A minibinder against the AMIN-like domain of a Corynebacterium protein

The surface covered by this binder consists of a β-strand near the start of the target chain and a neighboring loop that mixes hydrophobic side chains with exposed polar groups. The target is an AMIN-like domain-containing (lipo)protein from Corynebacterium, possibly a single domain of it, and its partner is a 76-residue minibinder. Every structure and outcome here reflects a computed view of the interface rather than an experiment.

Target sequence: MIPIGMIVGNYDDYDQVTINFAGTNTPEWTAEYIDNPTQQGSGRPIKYDGDHALNLYIKNVAMPFEVGRDDPNLSPVPGIGSAVSEVRSGGTFEGQAQFVIGLKDSKHPYKVHTEQNPTRLIIDVQH

Starting binder: MTIYIIEYEYNGKIYTAIAKSNSEKVKELRAKIKKAKAKILQIENFNAEDDPELRKKVEKAYKKAIKKLDKLIEEQ

Modelled complex:
């Protein structure tokens, strides 16, 4: 399973972030607010657009070379609603992918779930 | 290569605009959508194989989207 894209949508009551995957595994994830996120392994700061950062960690991710793919260079996706300011990749380290969701104003309530066909991780960030 | 797709709504109709990953092209598309008083519904990126035919198709679609947006802006 490898991340291949990101989507930011704007709905009436929430902004939605979707992480798309190639592969059929179910994503295993953790999420937490960390305002000063760092890259896994290197410890370098991750700069983001927003007042707060929701950090998303996804396990059981293959490195691109392990599945015969080029390293996906996912550029940030800007937010279009009142809660999410951007979504960016933090990279993959030892089978764990990191994403940083920048938020406007406050640490908004959020819900996370997964869907299949295609495999995706969906984060609803309430307004 | 990374491709951006922007879905927007104008007068009840849904349109798409596409650009190869380039902050200036994506910024231009967003600015023109705002000028047209259209509503951005979502922005997506994805990584595609770097193929000369796909590059040409994406560039054609980008130019077509700019022309469409320029027309919508003129309606304001």
């Amino acid at each position: 399973m490898i991340p291949i894209g990101m989507i930011v949508g704007n709905y009436d009551d929430y902004d939605q972030v979707t992480i798309n995957f190639a592969g059929t595994n179910t994503p295993e994830w953790t999420a937490e607010y960390i305002d000063n996120p760092t890259q896994q392994g290197s410890g370098r700061p991750i700069k983001y657009d927003g007042d707060h950062a929701l950090n998303l960690y996804i396990k059981n991710v293959a490195m691109p070379f392990e599945v015969g793919r080029d390293d996906p260079n996912l550029s940030p996706v800007p937010g279009i609603g009142s809660a999410v300011s951007e979504v960016r990749s933090g990279g993959t380290f030892e089978g764990q992918a990191q994403f940083v969701i920048g938020l406007k104003d406050s640490k908004h309530p959020y819900k996370v779930h997964t869907e299949q066909n295609p495999t995706r991780l969906i984060i609803d960030v309430q307004h | 290569m990374t491709i951006y797709i922007i879905e927007y709504e104008y007068n009840g109709k849904i349109y798409t605009a596409i650009a190869k990953s380039n902050s200036e092209k994506v910024k231009e598309l967003r600015a023109k959508i705002k000028k047209a008083k259209a509503k951005i519904l979502q922005i997506e990126n994805f990584n595609a194989e770097d193929d000369p035919e796909l590059r040409k198709k994406v560039e054609k679609a980008y130019k077509k989207a700019i022309k469409k947006l320029d027309k919508l802006i003129e309606e304001q």

The binder's third strand pairs with the target strand, with backbone hydrogen bonds from binder L41, I43, N45 and N47 to target N10, V8, M6 and I4, respectively. Binder T2 and Y4, on the first strand, and R30, on the first helix, meet the target loop between N73 and G79. Each mutant is made from and compared with the template, meaning the best design so far.

With N47M, on the third strand, predicted affinity falls. The asparagine pairs through its backbone with target I4, whereas the methionine mutant cannot be placed reliably on the target, so its contacts are unknown. The starting design remains the template.

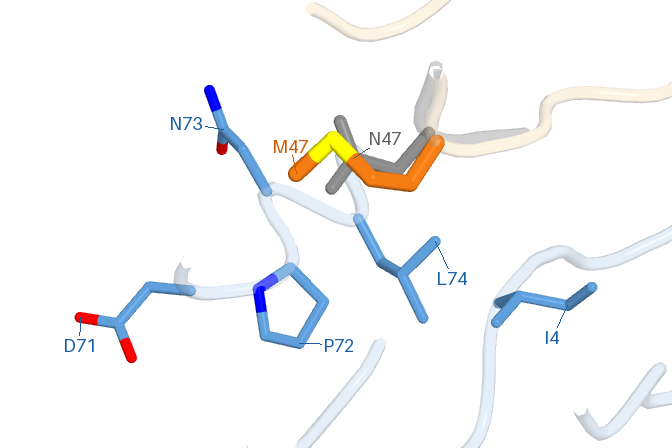
N47M near target I4, P72, N73 and L74, with the old side chain gray, the new one orange and target residues blue. Dashes in these pictures mark polar contacts in a single prediction; the description keeps to bonds found in a majority of the models.

L41V, at the other end of that strand, leaves predicted affinity about the same and is not kept. Valine preserves the backbone bond to target N10, and new contacts from binder Q42 to target G9 and binder N47 to target P72 bring no evident benefit.

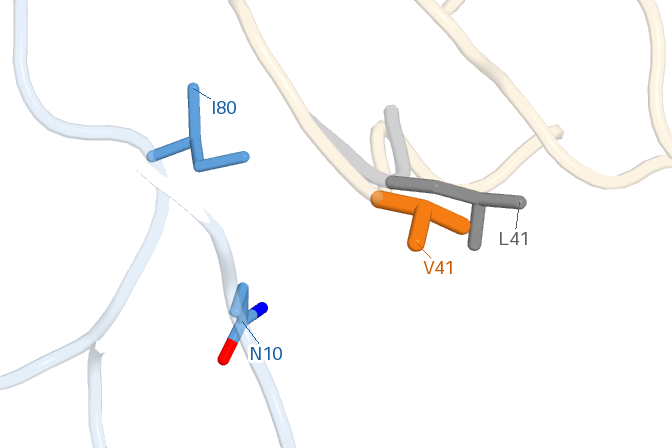
L41V with target N10 and I80.

T2N is predicted to stabilize the complex greatly. Asparagine keeps threonine's hydrogen bond to the backbone of target N73 and adds another to target S75, so its longer reach may suit the loop. Contacts also shift elsewhere: binder F46 meets target I4, while binder N45 settles against target S75, giving up V77 and a hydrogen bond to M6. This mutant becomes the template.

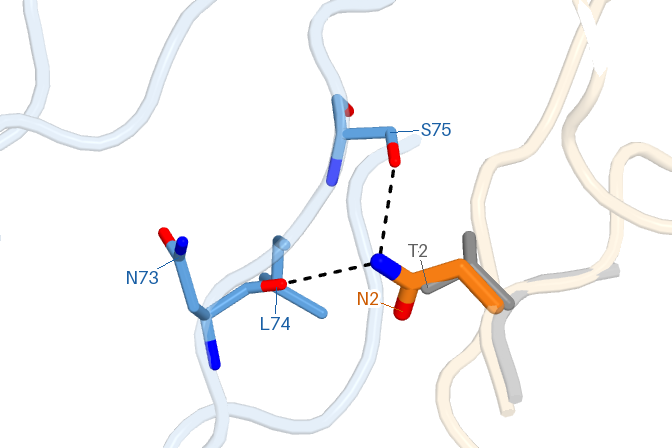
T2N beside target N73, L74 and S75.

Predicted affinity falls sharply with I40K, on the third strand. Both side chains lie against target I80, but lysine brings a charge to a hydrophobic contact and probably fits less snugly than branched isoleucine. I40 stays.

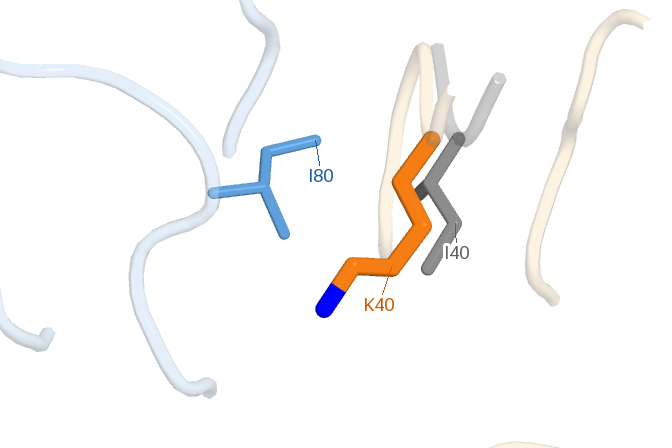
I40K with target I80.

A48G, just past the paired segment, is predicted to destabilize the complex severely and is dropped. Neither residue touches the target consistently, although binder F46 loses target I4. The contacts explain little; glycine may make the end of the strand too flexible.

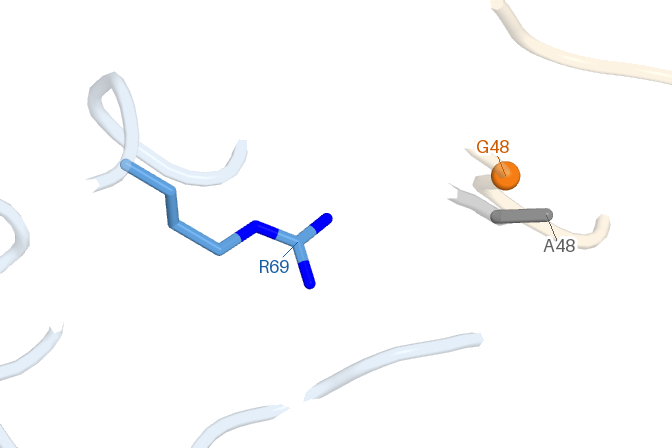
A48G and target R69.

The third-strand substitution E44F lowers predicted affinity steeply. Phenylalanine rests on target I7, as glutamate does. Binder Q42 gains a hydrogen bond to target Y11 and binder N45 regains target V77, while binder F46 leaves target I4. These exchanges do not readily account for so large a loss, and the template keeps E44.

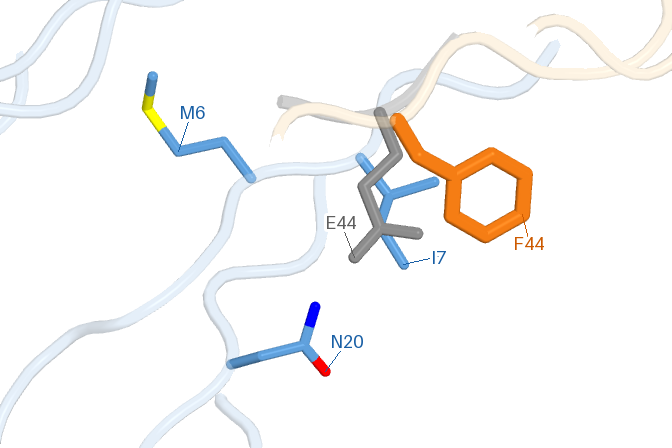
E44F near target M6, I7 and N20.

N47D causes a large fall in predicted affinity. In the current template, asparagine hydrogen-bonds to target R69 and leans against P72. Aspartate retains the backbone pairing with target I4 and forms a salt bridge with R69, but loses P72. The charge pair apparently cannot replace the fit of the neutral amide, which is retained.

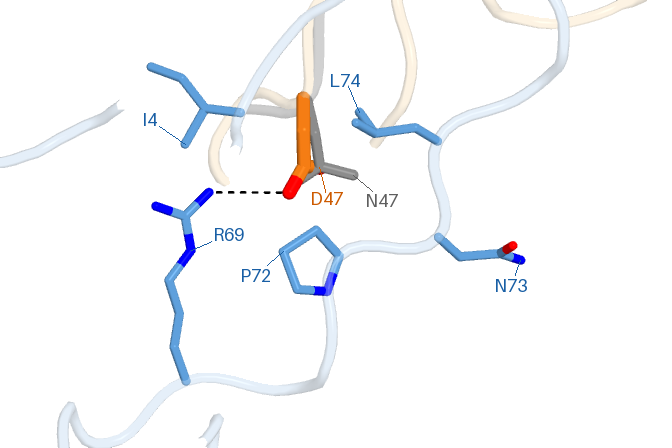
N47D with target I4, R69 and P72.

N2M makes little difference to predicted affinity. Methionine trades the hydrogen bonds to target N73 and S75 for nonpolar contact with L74, while binder N45 returns to its starting contacts and binder F46 loses target I4. The loop seems to accept either polar or nonpolar contact from a side chain longer than threonine. The template keeps N2.

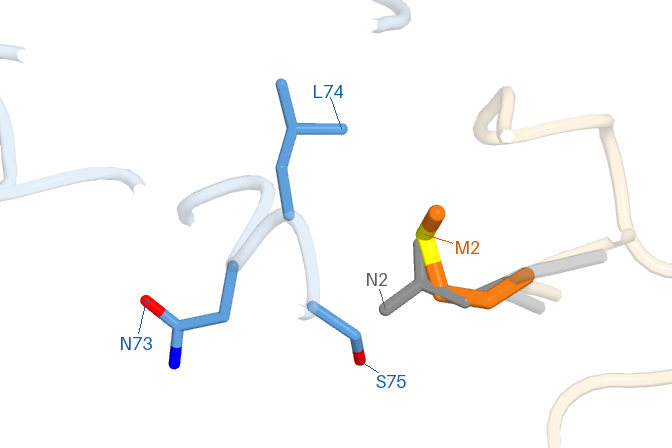
N2M beside target N73, L74 and S75.

N47E is predicted to destabilize the complex markedly and is discarded. Glutamate holds the backbone bond to target I4 but engages neither R69 nor P72. Binder F46 also loses target I4, and a new bond from binder N2 to the target S75 backbone does not compensate. With methionine and both acids disfavored, the site appears to prefer a compact, neutral amide.

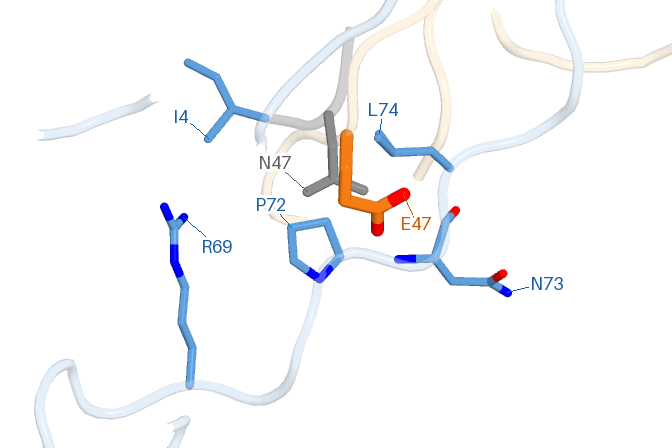
N47E with target I4, R69 and P72.

Predicted affinity rises with N45V, on the third strand. Valine keeps the backbone pairing with target M6 and exchanges asparagine's contacts with S75 for packing among target M6, L74 and V77. A β-branched hydrophobe plausibly suits both the strand and this nonpolar patch. Binder S21 now hydrogen-bonds to target S75 and binder I43 reaches target P78, although binder F46 loses its hold on target I4. The template now carries T2N and N45V.

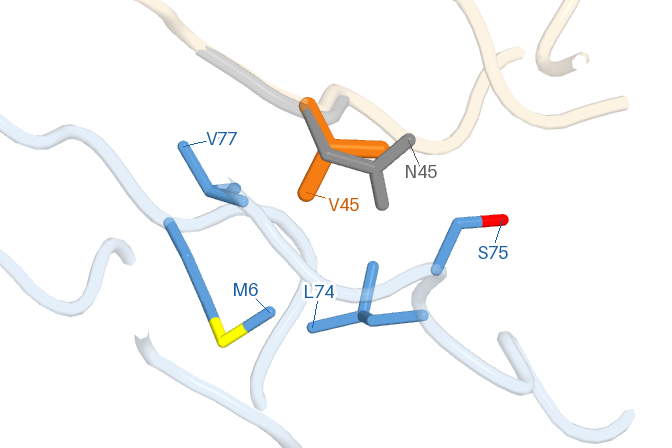
N45V among target M6, L74, S75 and V77.

L41H has no appreciable effect on predicted affinity and is not adopted. Histidine, like leucine and valine, bonds through its backbone to target N10, which suggests that the side chain matters little here.

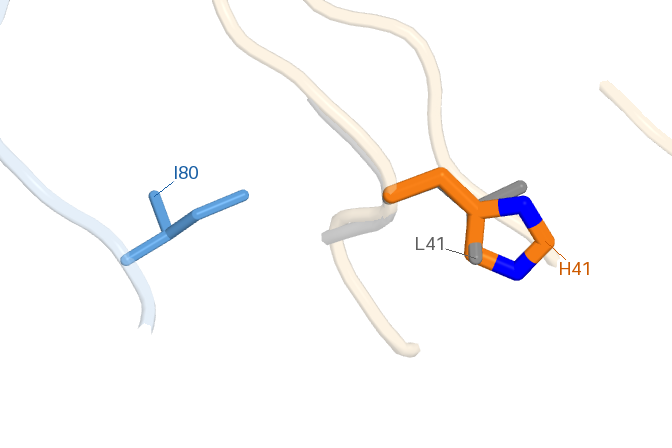
L41H and target I80.

With P52E, in the second helix, predicted affinity holds steady. Neither proline nor glutamate makes lasting contact with the target, and the template is unchanged.

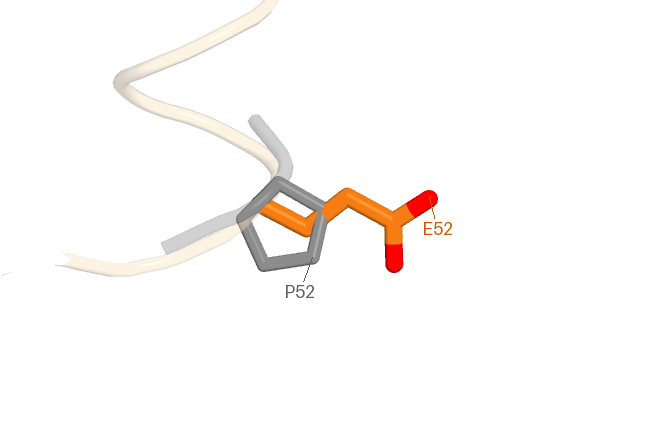
P52E, with no target residue near enough to be drawn.

Q42Y, on the third strand, is predicted to destabilize the complex. Tyrosine lies against target I7 just as glutamine does, and contacts return between binder N2 and target S75 and between binder F46 and target I4. However, the backbone bond from binder L41 to target N10 disappears, perhaps because the bulky ring disturbs that end of the pairing. Q42 remains.

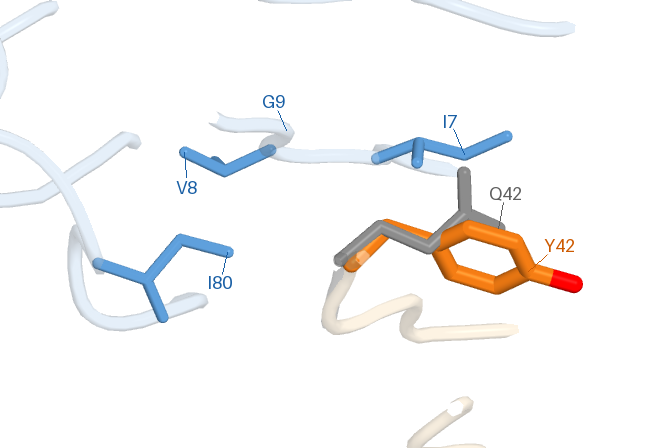
Q42Y near target I7, V8, G9 and I80.

Predicted affinity falls with V45T. Threonine has nearly the shape of valine, retains the contacts with target M6 and V77, and both touches and hydrogen-bonds to S75, while binder F46 regains target I4. Contact with target L74 is lost, however. Since asparagine also bonds to S75 and lacks L74, hydrophobic packing seems worth more here than that hydrogen bond. Valine stays.

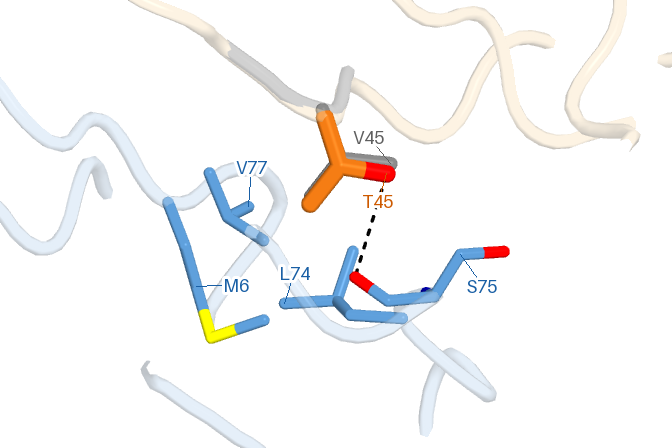
V45T among target M6, L74, S75 and V77.

R30M, on the first helix, leaves the predicted stability of the complex essentially unchanged and is not kept. Methionine still covers target P78 but lacks arginine's hydrogen bond to the G79 backbone, and binder I43 slips off P78. Both lost contacts appear dispensable.

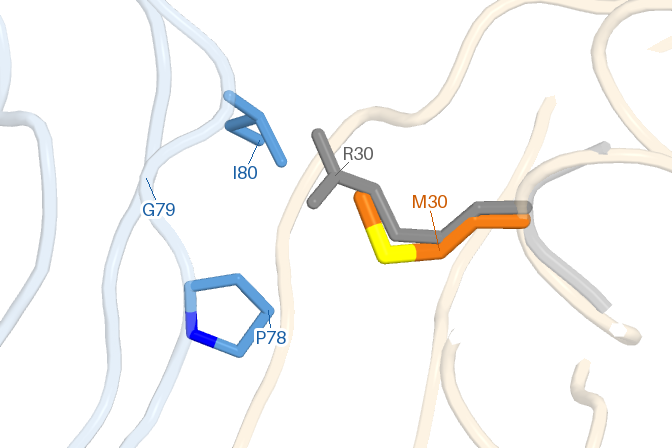
R30M with target P78, G79 and I80.

The binder loop substitution S21K is about neutral for predicted affinity. Serine hydrogen-bonds to target S75, whereas lysine only grazes it, so that bond probably contributes little. The template retains serine.

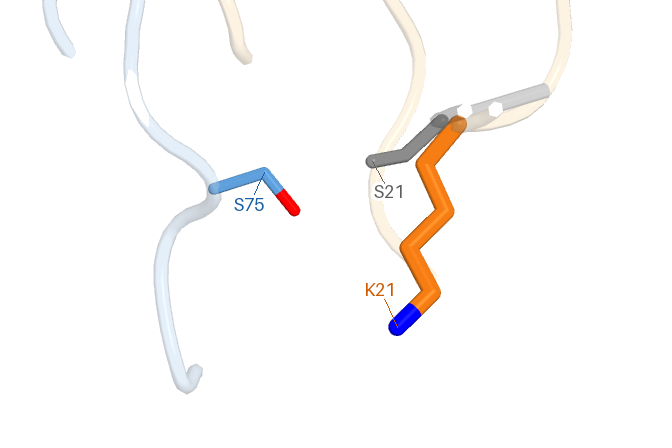
S21K beside target S75.

Predicted affinity scarcely moves with F46H, on the third strand. Either ring makes only glancing contact with target I4 and G5, consistent with a peripheral role, and F46 stays.

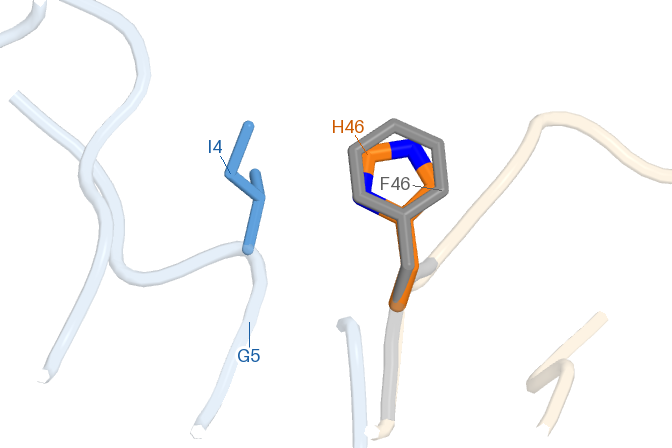
F46H with target I4 and G5.

Y4F, on the first strand, gives much the same predicted affinity and is not carried forward. Removing the hydroxyl costs the hydrogen bond and packing with target P76, and binder I43 loses target P78. The ring still sits against target S75 and V77, which may be sufficient.

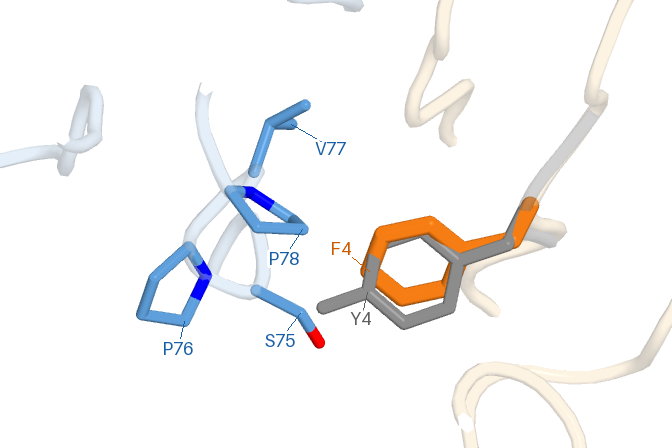
Y4F near target S75, P76, V77 and P78.

The best design overall carries T2N and N45V. Its predicted affinity is far above that of the starting binder, and its interface is modelled with confidence.

Final binder: MNIYIIEYEYNGKIYTAIAKSNSEKVKELRAKIKKAKAKILQIEVFNAEDDPELRKKVEKAYKKAIKKLDKLIEEQ

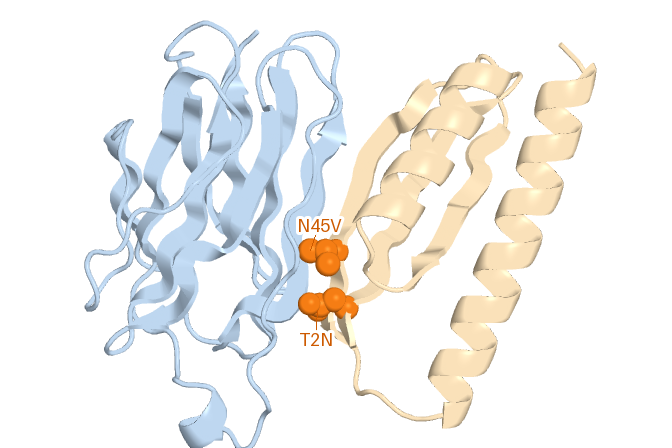
The final complex, with the target pale blue, the binder pale orange and the side chains changed by T2N and N45V as orange spheres.

For this target, the predictions favor a binder strand that pairs with the backbone from target I4 to N10 and presents hydrophobic side chains to the adjoining loop. Binder I40 meets target I80, binder V45 sits among target M6, L74 and V77, and binder I43, which is never varied, spans target V77, P78 and I80. Asparagine is preferred at binder position 47, beside target R69 and P72. At binder position 2, asparagine does much better than threonine, and methionine serves about as well as asparagine. Binder positions 4, 21, 30, 41, 46 and 52 tolerate the substitutions tried.

The predictions argue against lysine at binder position 40, polar side chains at 45, acids or methionine at 47, and glycine at 48. They also favor glutamine at 42 and glutamate at 44 over the aromatic rings tried beside target I7. An added hydrogen bond or salt bridge appears to be a poor trade when it costs the binder's third strand its packing against the target loop.